An antibody at this site had to recognise a surface of mixed chemistry: a helix carrying small and aliphatic side chains alongside arginine and lysine, flanked by proline-rich loops. The problem was to cover the nonpolar parts while finding partners for the charged and polar groups. The target was a DNA repair protein of the MmcB-related family, from Alphaproteobacteria.

Target sequence: MGYAPLAEVTLPNGRRADLMALGRKGDIIIVEVKSGLEDFRIDRKWPDYAPYCDGFYFAVAPYFPEGILPDEPGLIVADAFGGAVIREAPVAPLAPARRKALTLAFARLGAMRAAGVKADTL

Starting antibody Fv: VH: QVQLVQSGAEVKKPGSSVKVSCKASGGSFRKEPIGWVRQAPGQGLEWMGVIFPGFGVSDYPQRFQGRVTITADESTATAYMELRSLRSDDTAVYYCARISSYYRGSEVFDYWGQGTLVTVSS VL: DIQMTQSPSSLSASVGDRVTITCRASDMISKFLNWYQHKPGEAPKLLIYSASNLHTGVPSRFSGSGSGTDFTLTINNLQPEDFATYYCQQLYSSDYSFGGGTKVEIK

Structure prediction before any mutation:
């Protein structure tokens, strides 16, 4: 999707995003990977990611029963060979000051990791 | 319930600086940004800048760039606004406010401090 | 930067009146506009967010409308506790600018 990703990012609210990615237009997405029914049926905390992204996606394997997922988030179906966007996330644009702060934090975390510094917190 | 309590009134001479504190209670200090707004006598509200405590990032409008520094101390849940090179037209009531992020990117200043009068006179 | 122009700068009205305050943005801000009430000796109070949404605890006689560049705050059945100064604020750009305010005085 042309996004620059960071894995396993700890957000200020204490949640840990599986993937946080920055697009070429400055948009930020978060992707949460779900591999089994127990992973998802009790996860009512996915709205906690909304303050930190413009769009939120679940990523699931092809065999995952999609009908148990909330309708609002985006949906990616992925396997060992690649992924496809099945449903685009609705865009909930970040407020300007928050986007600027998140983009700076994302860039700093990325730079620290690229320099070999252990870091997972924005 | 969220409360923001500011430091007391100050009288300053031109050319000096002032540092106003804003102590937050009743919520997560790391989660929500703290913004600063002032009102000079007979004037409207004026935006001064924001701190995102969870990111450690501040942002200021151009007219205050270089004169204002907004910081946060997470251990005491306190934000600070320092304004340097004071002039008589900096006489104002200074407010801090929590910036809450609602669904779909709405932001609001829903909790305000009581205000701090800073008087700059020779 | 986005400038917010409020009108009128002041008005006088009687209890029970309907008053209308307008706010115009110098550039398109979609629905990223909030309204605040500010009384002497108190901190500002949020009334309306995202142009038209009533904040919790705000009386239903307050309403907001508009999108793009032109926005309106309406107070129906004006009450003695409603005389105050009202501000719009844009949240589209990071300068978060306020309008100049509208002072509502009771005759």
């Amino acid at each position: 999707m042309g996004y620059a990703p960071l894995a396993e990012v700890t957000l200020p609210n204490g949640r840990r995003a599986d993937l946080m990615a920055l697009g070429r237009k400055g948009d930020i997405i978060i992707v949460e990977v779900k591999s089994g029914l127990e992973d998802f049926r009790i996860d009512r905390k996915w709205p906690d990611y909304a303050p930190y992204c413009d769009g939120f996606y679940f990523a699931v394997a092809p065999y995952f029963p999609e009908g148990i997922l909330p309708d609002e988030p985006g949906l990616i179906v992925a396997d060992a060979f690649g992924g496809a966007v099945i449903r685009e996330a609705p865009v909930a644009p970040l407020a300007p000051a928050r986007r600027k702060a998140l983009t700076l934090a994302f860039a700093r975390l990325g730079a620290m990791r690229a320099a070999g510094v252990k870091a997972d917190t924005l | 319930q969220v409360q923001l309590v500011q430091s007391g009134a100050e009288v300053k001479k031109p050319g000096s600086s002032v540092k106003v504190s804003c102590k937050a209670s009743g919520g997560s200090f790391r989660k929500e940004p703290i913004g600063w707004v002032r009102q000079a006598p007979g004037q409207g509200l004026e935006w001064m800048g924001v701190i995102f405590p969870g990111f450690g990032v501040s942002d200021y409008p151009q007219r205050f760039q270089g004169r204002v520094t907004i910081t946060a101390d997470e251990s005491t849940a306190t934000a600070y606004m320092e304004l340097r090179s004071l002039r008589s037209d900096d006489t104002a009531v200074y407010y801090c406010a929590r910036i809450s992020s609602y669904y779909r990117g709405s932001e609001v200043f829903d909790y305000w401090g009581q205000g701090t009068l800073v008087t700059v006179s020779s | 930067d986005i400038q917010m122009t409020q009108s009128p700068s002041s008005l006088s009205a009687s209890v029970g009146d309907r008053v209308t305050i307008t706010c115009r943005a110098s550039d398109m801000i979609s629905k990223f506009l909030n309204w605040y009430q500010h009384k002497p000796g108190e901190a500002p109070k949020l009334l309306i967010y995202s142009a038209s949404n009533l904040h919790t605890g705000v009386p239903s006689r307050f309403s907001g409308s508009g999108s793009g560049t032109d926005f309106t705050l309406t107070i129906n059945n004006l009450q003695p506790e409603d005389f105050a100064t009202y501000y719009c604020q844009q949240l589209y750009s990071s300068d978060y600018s306020f309008g100049g305010g509208t002072k509502v005085e009771i005759k």

All structures and binding effects here were computed rather than measured, and they may be mistaken. Antibody residues are marked HC or LC and numbered sequentially along each chain, while unmarked residues belong to the target. Each trial was built on the best design so far, called the template.

At the start, HC Phe52, HC Phe55 and HC Val57 of CDR-H2 lay against the helix around Ala101. HC Glu32 and HC Glu107 formed salt bridges with Arg98, and HC Asp59 formed one with Lys100. From CDR-L3, LC Ser94 and LC Tyr96 covered Pro96 and Ala97, respectively.

Trial 1 changed HC Gly105 to Asn, in CDR-H3, and its predicted affinity came out far ahead of the starting design's. The glycine had only grazed Pro93 and Ala95. The asparagine hydrogen-bonded to the backbone of Ala50, Cys53 and Ala92 and rested against Leu94. An amide can both donate and accept hydrogen bonds, which probably let it tie these separate stretches of main chain to the antibody. Elsewhere, LC Tyr96 gained a hydrogen bond to the Ala97 backbone, while HC Tyr103 lost its packing against Glu72. This variant became the template.

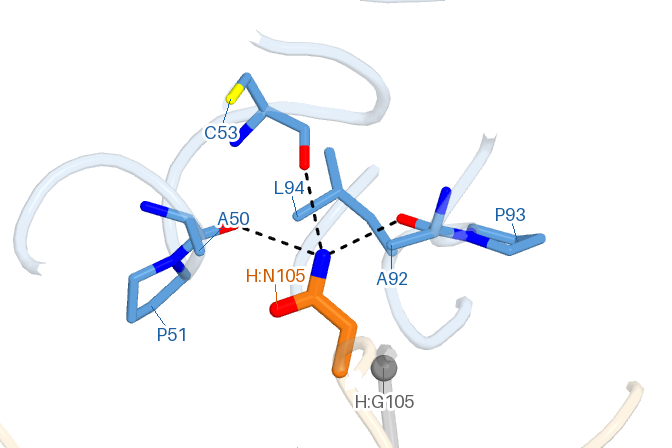
HC Gly105 to Asn beside Ala50, Cys53, Ala92 and Leu94, with the old side chain in gray, the new one in orange and target residues in blue. Each close-up shows one of several predicted models, with close polar atoms joined by dashes; only those that persist from model to model count as bonds in the text.

Trial 2 combined HC Phe55 to Tyr with LC Tyr96 to Thr, after which the binder showed a loss in modelled affinity relative to the template. HC Tyr55 kept the phenylalanine's contacts with Pro12, Ala101, Leu102, Ala105 and Leu122, but not with Tyr52, and brought a hydroxyl into a largely nonpolar patch. The much shorter LC Thr96 made no lasting contact, giving up both the cover over Pro96 and Ala97 and the backbone hydrogen bond. Either edit could have been responsible, and added contacts to Arg98 from HC Glu32, HC Ile99 and HC Glu107 did not compensate. Both edits were dropped.

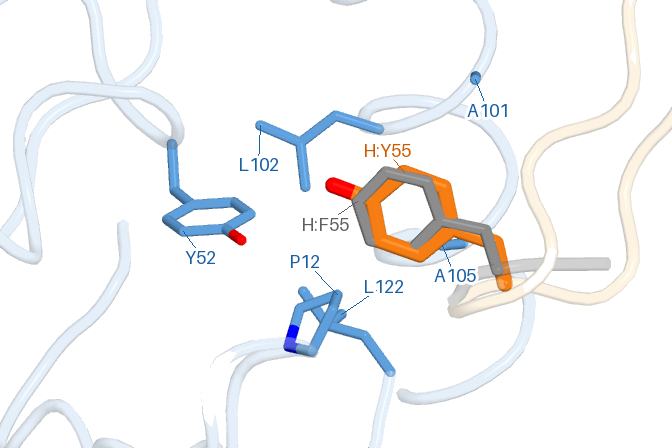
HC Phe55 to Tyr among Pro12, Tyr52, Ala101, Leu102, Ala105 and Leu122.

Trial 3 paired HC Lys31 to Asn with HC Phe52 to Tyr, and was predicted to impair binding severely. In the template, the CDR-H1 lysine lay against Asn13, and the phenylalanine against Ala97, Arg98 and Ala101. The variant could not be placed reliably on the target, so its contacts were unknown. A hydroxyl on a ring pressed so close to the helix might have lacked room or a partner, but the two edits could not be separated. The template stayed.

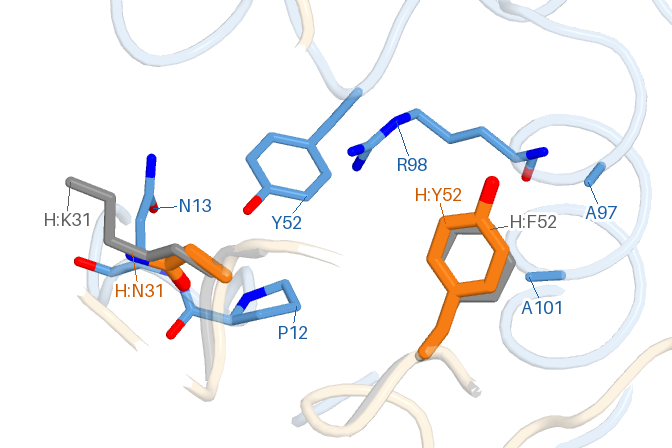
HC Phe52 to Tyr and HC Lys31 to Asn, shown with Pro12, Asn13, Ala97, Arg98 and Ala101.

In trial 4, HC Asp59 to Met weakened the computed association relative to the template. Methionine touched more of the helix, reaching Ala97 and Ala101 as well as Lys100, but it could not keep the aspartate's salt bridge to that lysine. LC Ser94 and LC Tyr96 also slipped off Pro96, and the hydrogen bond to the Ala97 backbone disappeared, although HC Glu32 paired with Arg98. The extra nonpolar contact seemed a poor exchange for the charge pair and the CDR-L3 fit, and the aspartate was kept.

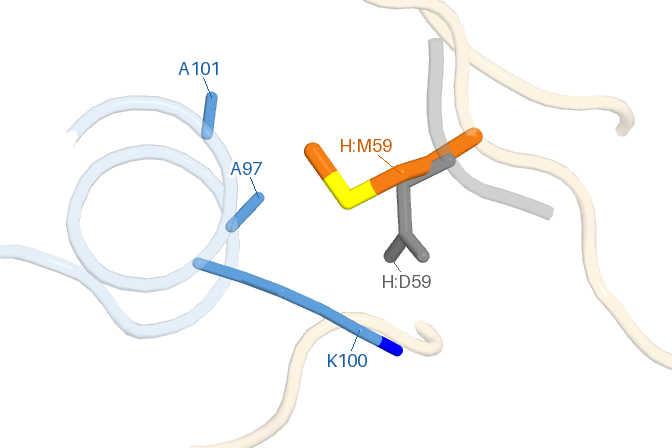
HC Asp59 to Met next to Ala97, Lys100 and Ala101.

Trial 5 made two edits in CDR-L3, LC Leu91 to Ile and LC Tyr96 to Leu, and the expected affinity came out far behind the template's. No trustworthy complex emerged. LC Leu91 had only brushed Pro96, whereas LC Tyr96 had covered Pro96 and Ala97 and bonded to the backbone. A leucine side chain offered neither a flat ring nor a hydroxyl, though branching closer to the main chain at LC position 91 could also have distorted the loop. Neither edit was retained.

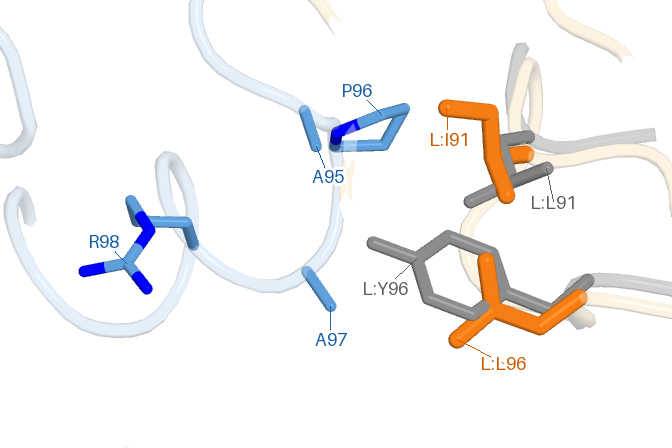
LC Tyr96 to Leu and LC Leu91 to Ile near Ala95, Pro96, Ala97 and Arg98.

After trial 6 introduced HC Lys31 to Ser and HC Phe55 to Leu, the binder showed a gain in predicted affinity over the template. The serine kept the contact with Asn13 and added Pro12. The leucine held on to Pro12, Ala101, Leu102 and Leu122 while letting go of Tyr52 and Ala105. That patch apparently did not need an aromatic ring, and a small residue may have sat more comfortably against the Pro12 loop, but the gain belonged to the pair. Both edits entered the template.

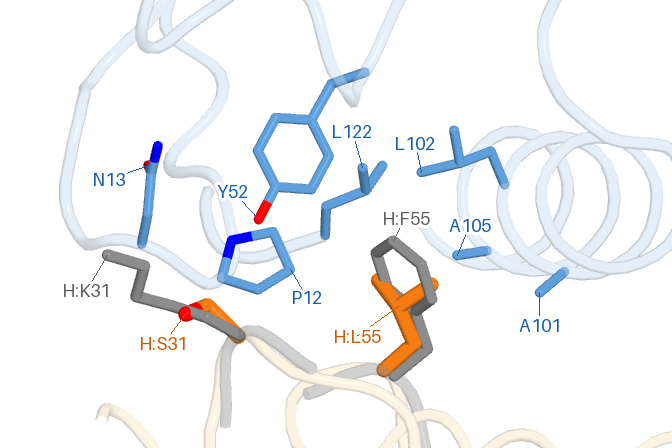
HC Phe55 to Leu and HC Lys31 to Ser, with Pro12, Asn13, Tyr52, Ala101, Leu102 and Leu122.

Trial 7 tested HC Pro33 to Asp with LC Ser93 to Trp, which greatly impaired modelled binding. The original residues had been at the margins, the CDR-H1 proline just reaching Arg98 and the CDR-L3 serine just reaching Pro96. An acid near arginine might have looked attractive, but no dependable binding arrangement was found. Losing the proline's backbone restraint or making room for a bulky indole could each have been costly. The template was unchanged.

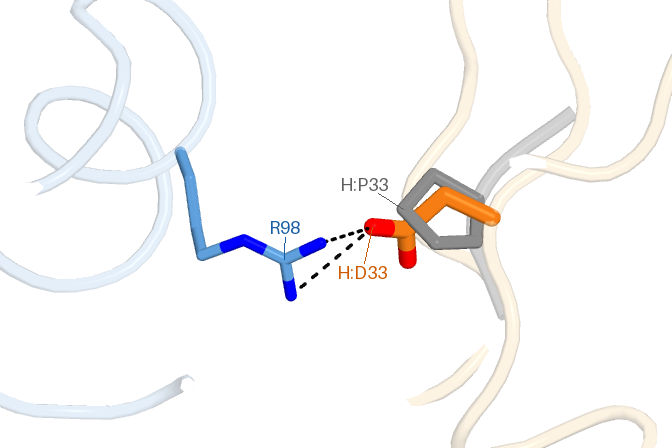
HC Pro33 to Asp near Arg98.

Relative to the template, HC Glu107 to Tyr in trial 8 sharply weakened the predicted association. This CDR-H3 glutamate had lain against Ala95 and formed a salt bridge with Arg98. With tyrosine there, the position of the antibody on the target became uncertain. As a lone edit, it pointed directly to the value of the glutamate, probably because a large neutral ring could not replace either its charge or its fit. The glutamate stayed.

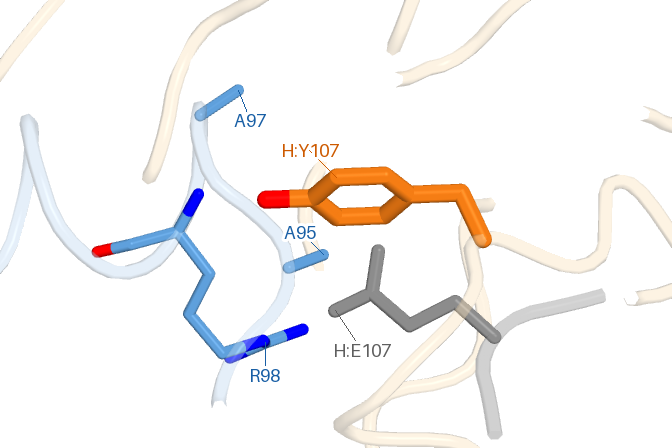
HC Glu107 to Tyr beside Ala95, Ala97 and Arg98.

Trial 9 joined LC Phe32 to Pro, in CDR-L1, with LC Ser93 to Asp, and its computed affinity came out ahead of the template's. Neither residue at LC position 32 engaged the target consistently, and the aspartate only skimmed Pro96, as the serine had. The differences lay elsewhere: HC Ser101 gained a hydrogen bond to Arg98, and LC Ser94 extended onto Ala97. The edits may have adjusted the neighbouring loops, or the added negative charge may have suited the basic helix, but their own contacts did not explain the gain. Both were carried forward.

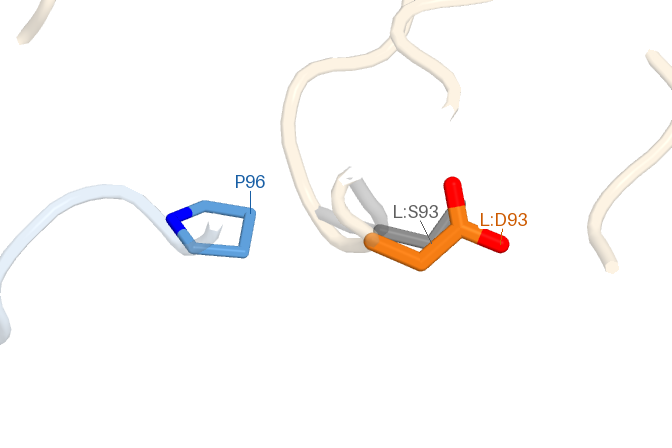
LC Ser93 to Asp near Pro96.

With LC Tyr92 to Phe and LC Ser94 to Trp in trial 10, the binder showed a large loss of expected affinity. The phenylalanine remained as peripheral to Pro96 as the tyrosine. The tryptophan kept the serine's contact with Pro96 but traded Ala97 for Lys100. Meanwhile HC Arg30 left Pro12, and HC Ser101 lost its bond to Arg98. Changes so far away suggested that the indole had nudged the whole antibody, although the lost hydroxyl at LC position 92 could have contributed. The pair was discarded.

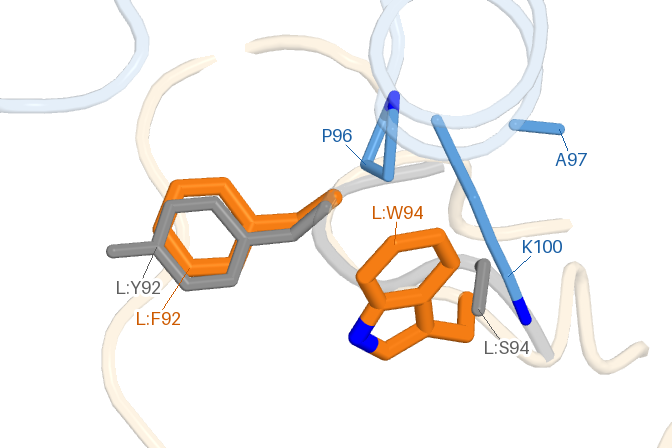
LC Ser94 to Trp and LC Tyr92 to Phe, with Pro96, Ala97 and Lys100.

Trial 11 changed HC Phe52 to Glu and HC Leu55 to Gln, which was predicted to impair binding heavily and gave no credible complex. Between them, the original side chains had covered Ala97, Arg98, Ala101, Leu102, Pro12 and Leu122. Polar replacements would have had to shed water against a mostly hydrocarbon surface, a likely reason for the loss even with Arg98 nearby. The template kept both hydrophobic residues.

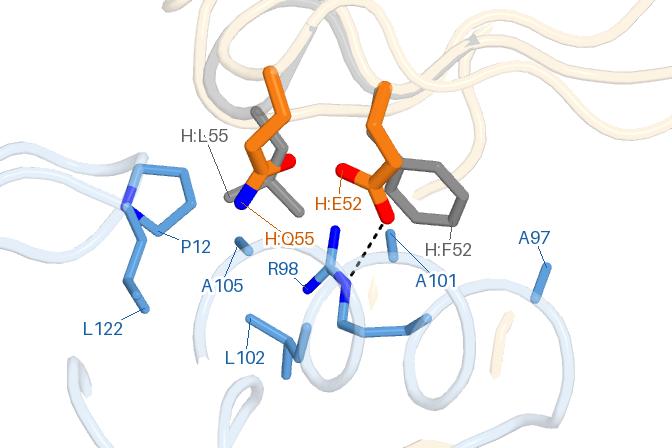
HC Leu55 to Gln and HC Phe52 to Glu facing Pro12, Ala97, Arg98, Ala101, Leu102 and Leu122.

In trial 12, LC Tyr92 to Trp did not appreciably alter the modelled association. Both rings made only glancing contact with Pro96, so the position seemed to have room for a larger aromatic but little for it to grip. The tyrosine remained in the template.

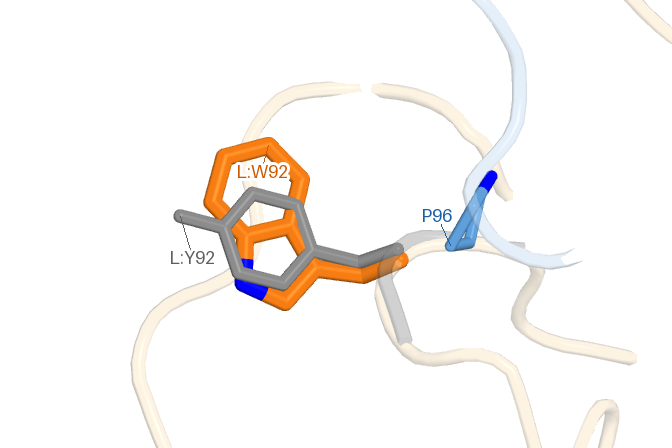
LC Tyr92 to Trp near Pro96.

Trial 13 combined LC Leu91 to Ile with LC Asp93 to Gly, and the predicted affinity fell far behind the template's. Both positions still only grazed Pro96, with the isoleucine also brushing Ala95. In CDR-H3, however, HC Ser101 lost its bond to Arg98, and HC Asn105 lost those to Ala50 and Cys53. A reshaped or more flexible CDR-L3 may have supported that loop less well. The isoleucine had also featured in trial 5, but never alone, so its share was uncertain. Neither edit was kept.

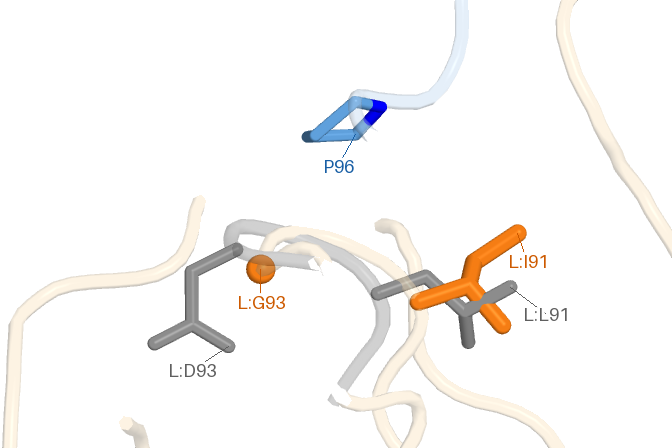
LC Leu91 to Ile and LC Asp93 to Gly near Pro96.

After HC Phe52 to Asp in trial 14, the binder showed a large drop in computed affinity relative to the template. The aspartate did form a salt bridge with Arg98, and the HC Ser31 backbone also bonded to that arginine. But the ring's packing against Ala97, Arg98 and Ala101 was gone, as were the bonds from HC Ser101 to Arg98 and from HC Asn105 to Ala50 and Cys53. The phenylalanine probably helped seat the helix in a way that another charge pair could not, and it stayed.

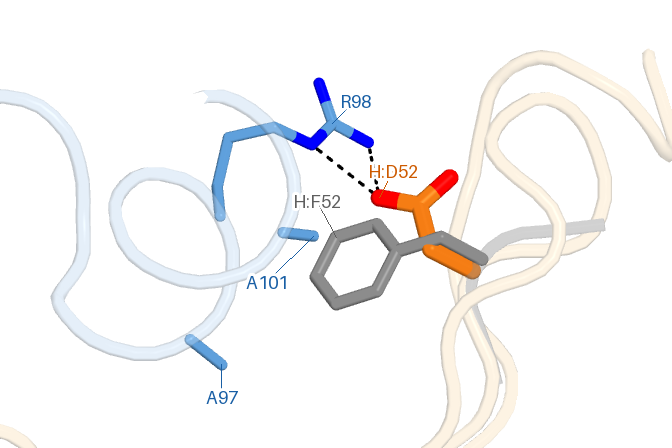
HC Phe52 to Asp beside Ala97, Arg98 and Ala101.

The best design overall was the template from trial 9, carrying HC Lys31 to Ser, HC Phe55 to Leu, HC Gly105 to Asn, LC Phe32 to Pro and LC Ser93 to Asp. It was predicted to bind far better than the starting antibody, with a confidently modelled interface.

Final sequence: VH: QVQLVQSGAEVKKPGSSVKVSCKASGGSFRSEPIGWVRQAPGQGLEWMGVIFPGLGVSDYPQRFQGRVTITADESTATAYMELRSLRSDDTAVYYCARISSYYRNSEVFDYWGQGTLVTVSS VL: DIQMTQSPSSLSASVGDRVTITCRASDMISKPLNWYQHKPGEAPKLLIYSASNLHTGVPSRFSGSGSGTDFTLTINNLQPEDFATYYCQQLYDSDYSFGGGTKVEIK

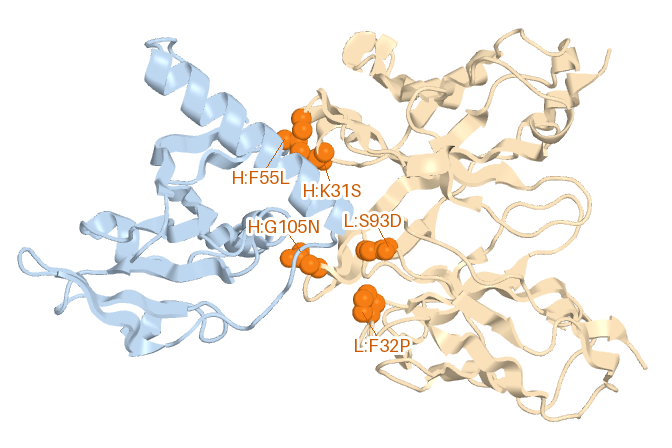
The final complex, with the target in pale blue, the antibody in pale orange and the side chains that differ from the start as orange spheres.

For this target, the predictions favored a hydrophobic CDR-H2 against the helix, with phenylalanine at HC position 52 and a nonpolar residue such as leucine at HC position 55. They favored an amide at HC position 105 to engage the loop and helix backbone around Ala50, Cys53 and Ala92, and acids at HC positions 107 and 59 to meet Arg98 and Lys100. On evidence from paired edits only, they also favored serine at HC position 31, a small LC Ser94 and an aromatic LC Tyr96 over Pro96 and Ala97, and LC Pro32 together with LC Asp93. They argued against putting polar groups in place of the CDR-H2 hydrophobes, exchanging either of those acids for a bulkier neutral residue, and, more tentatively, crowding LC positions 93 and 94 with tryptophan or reshaping CDR-L3 where it touched the target only lightly.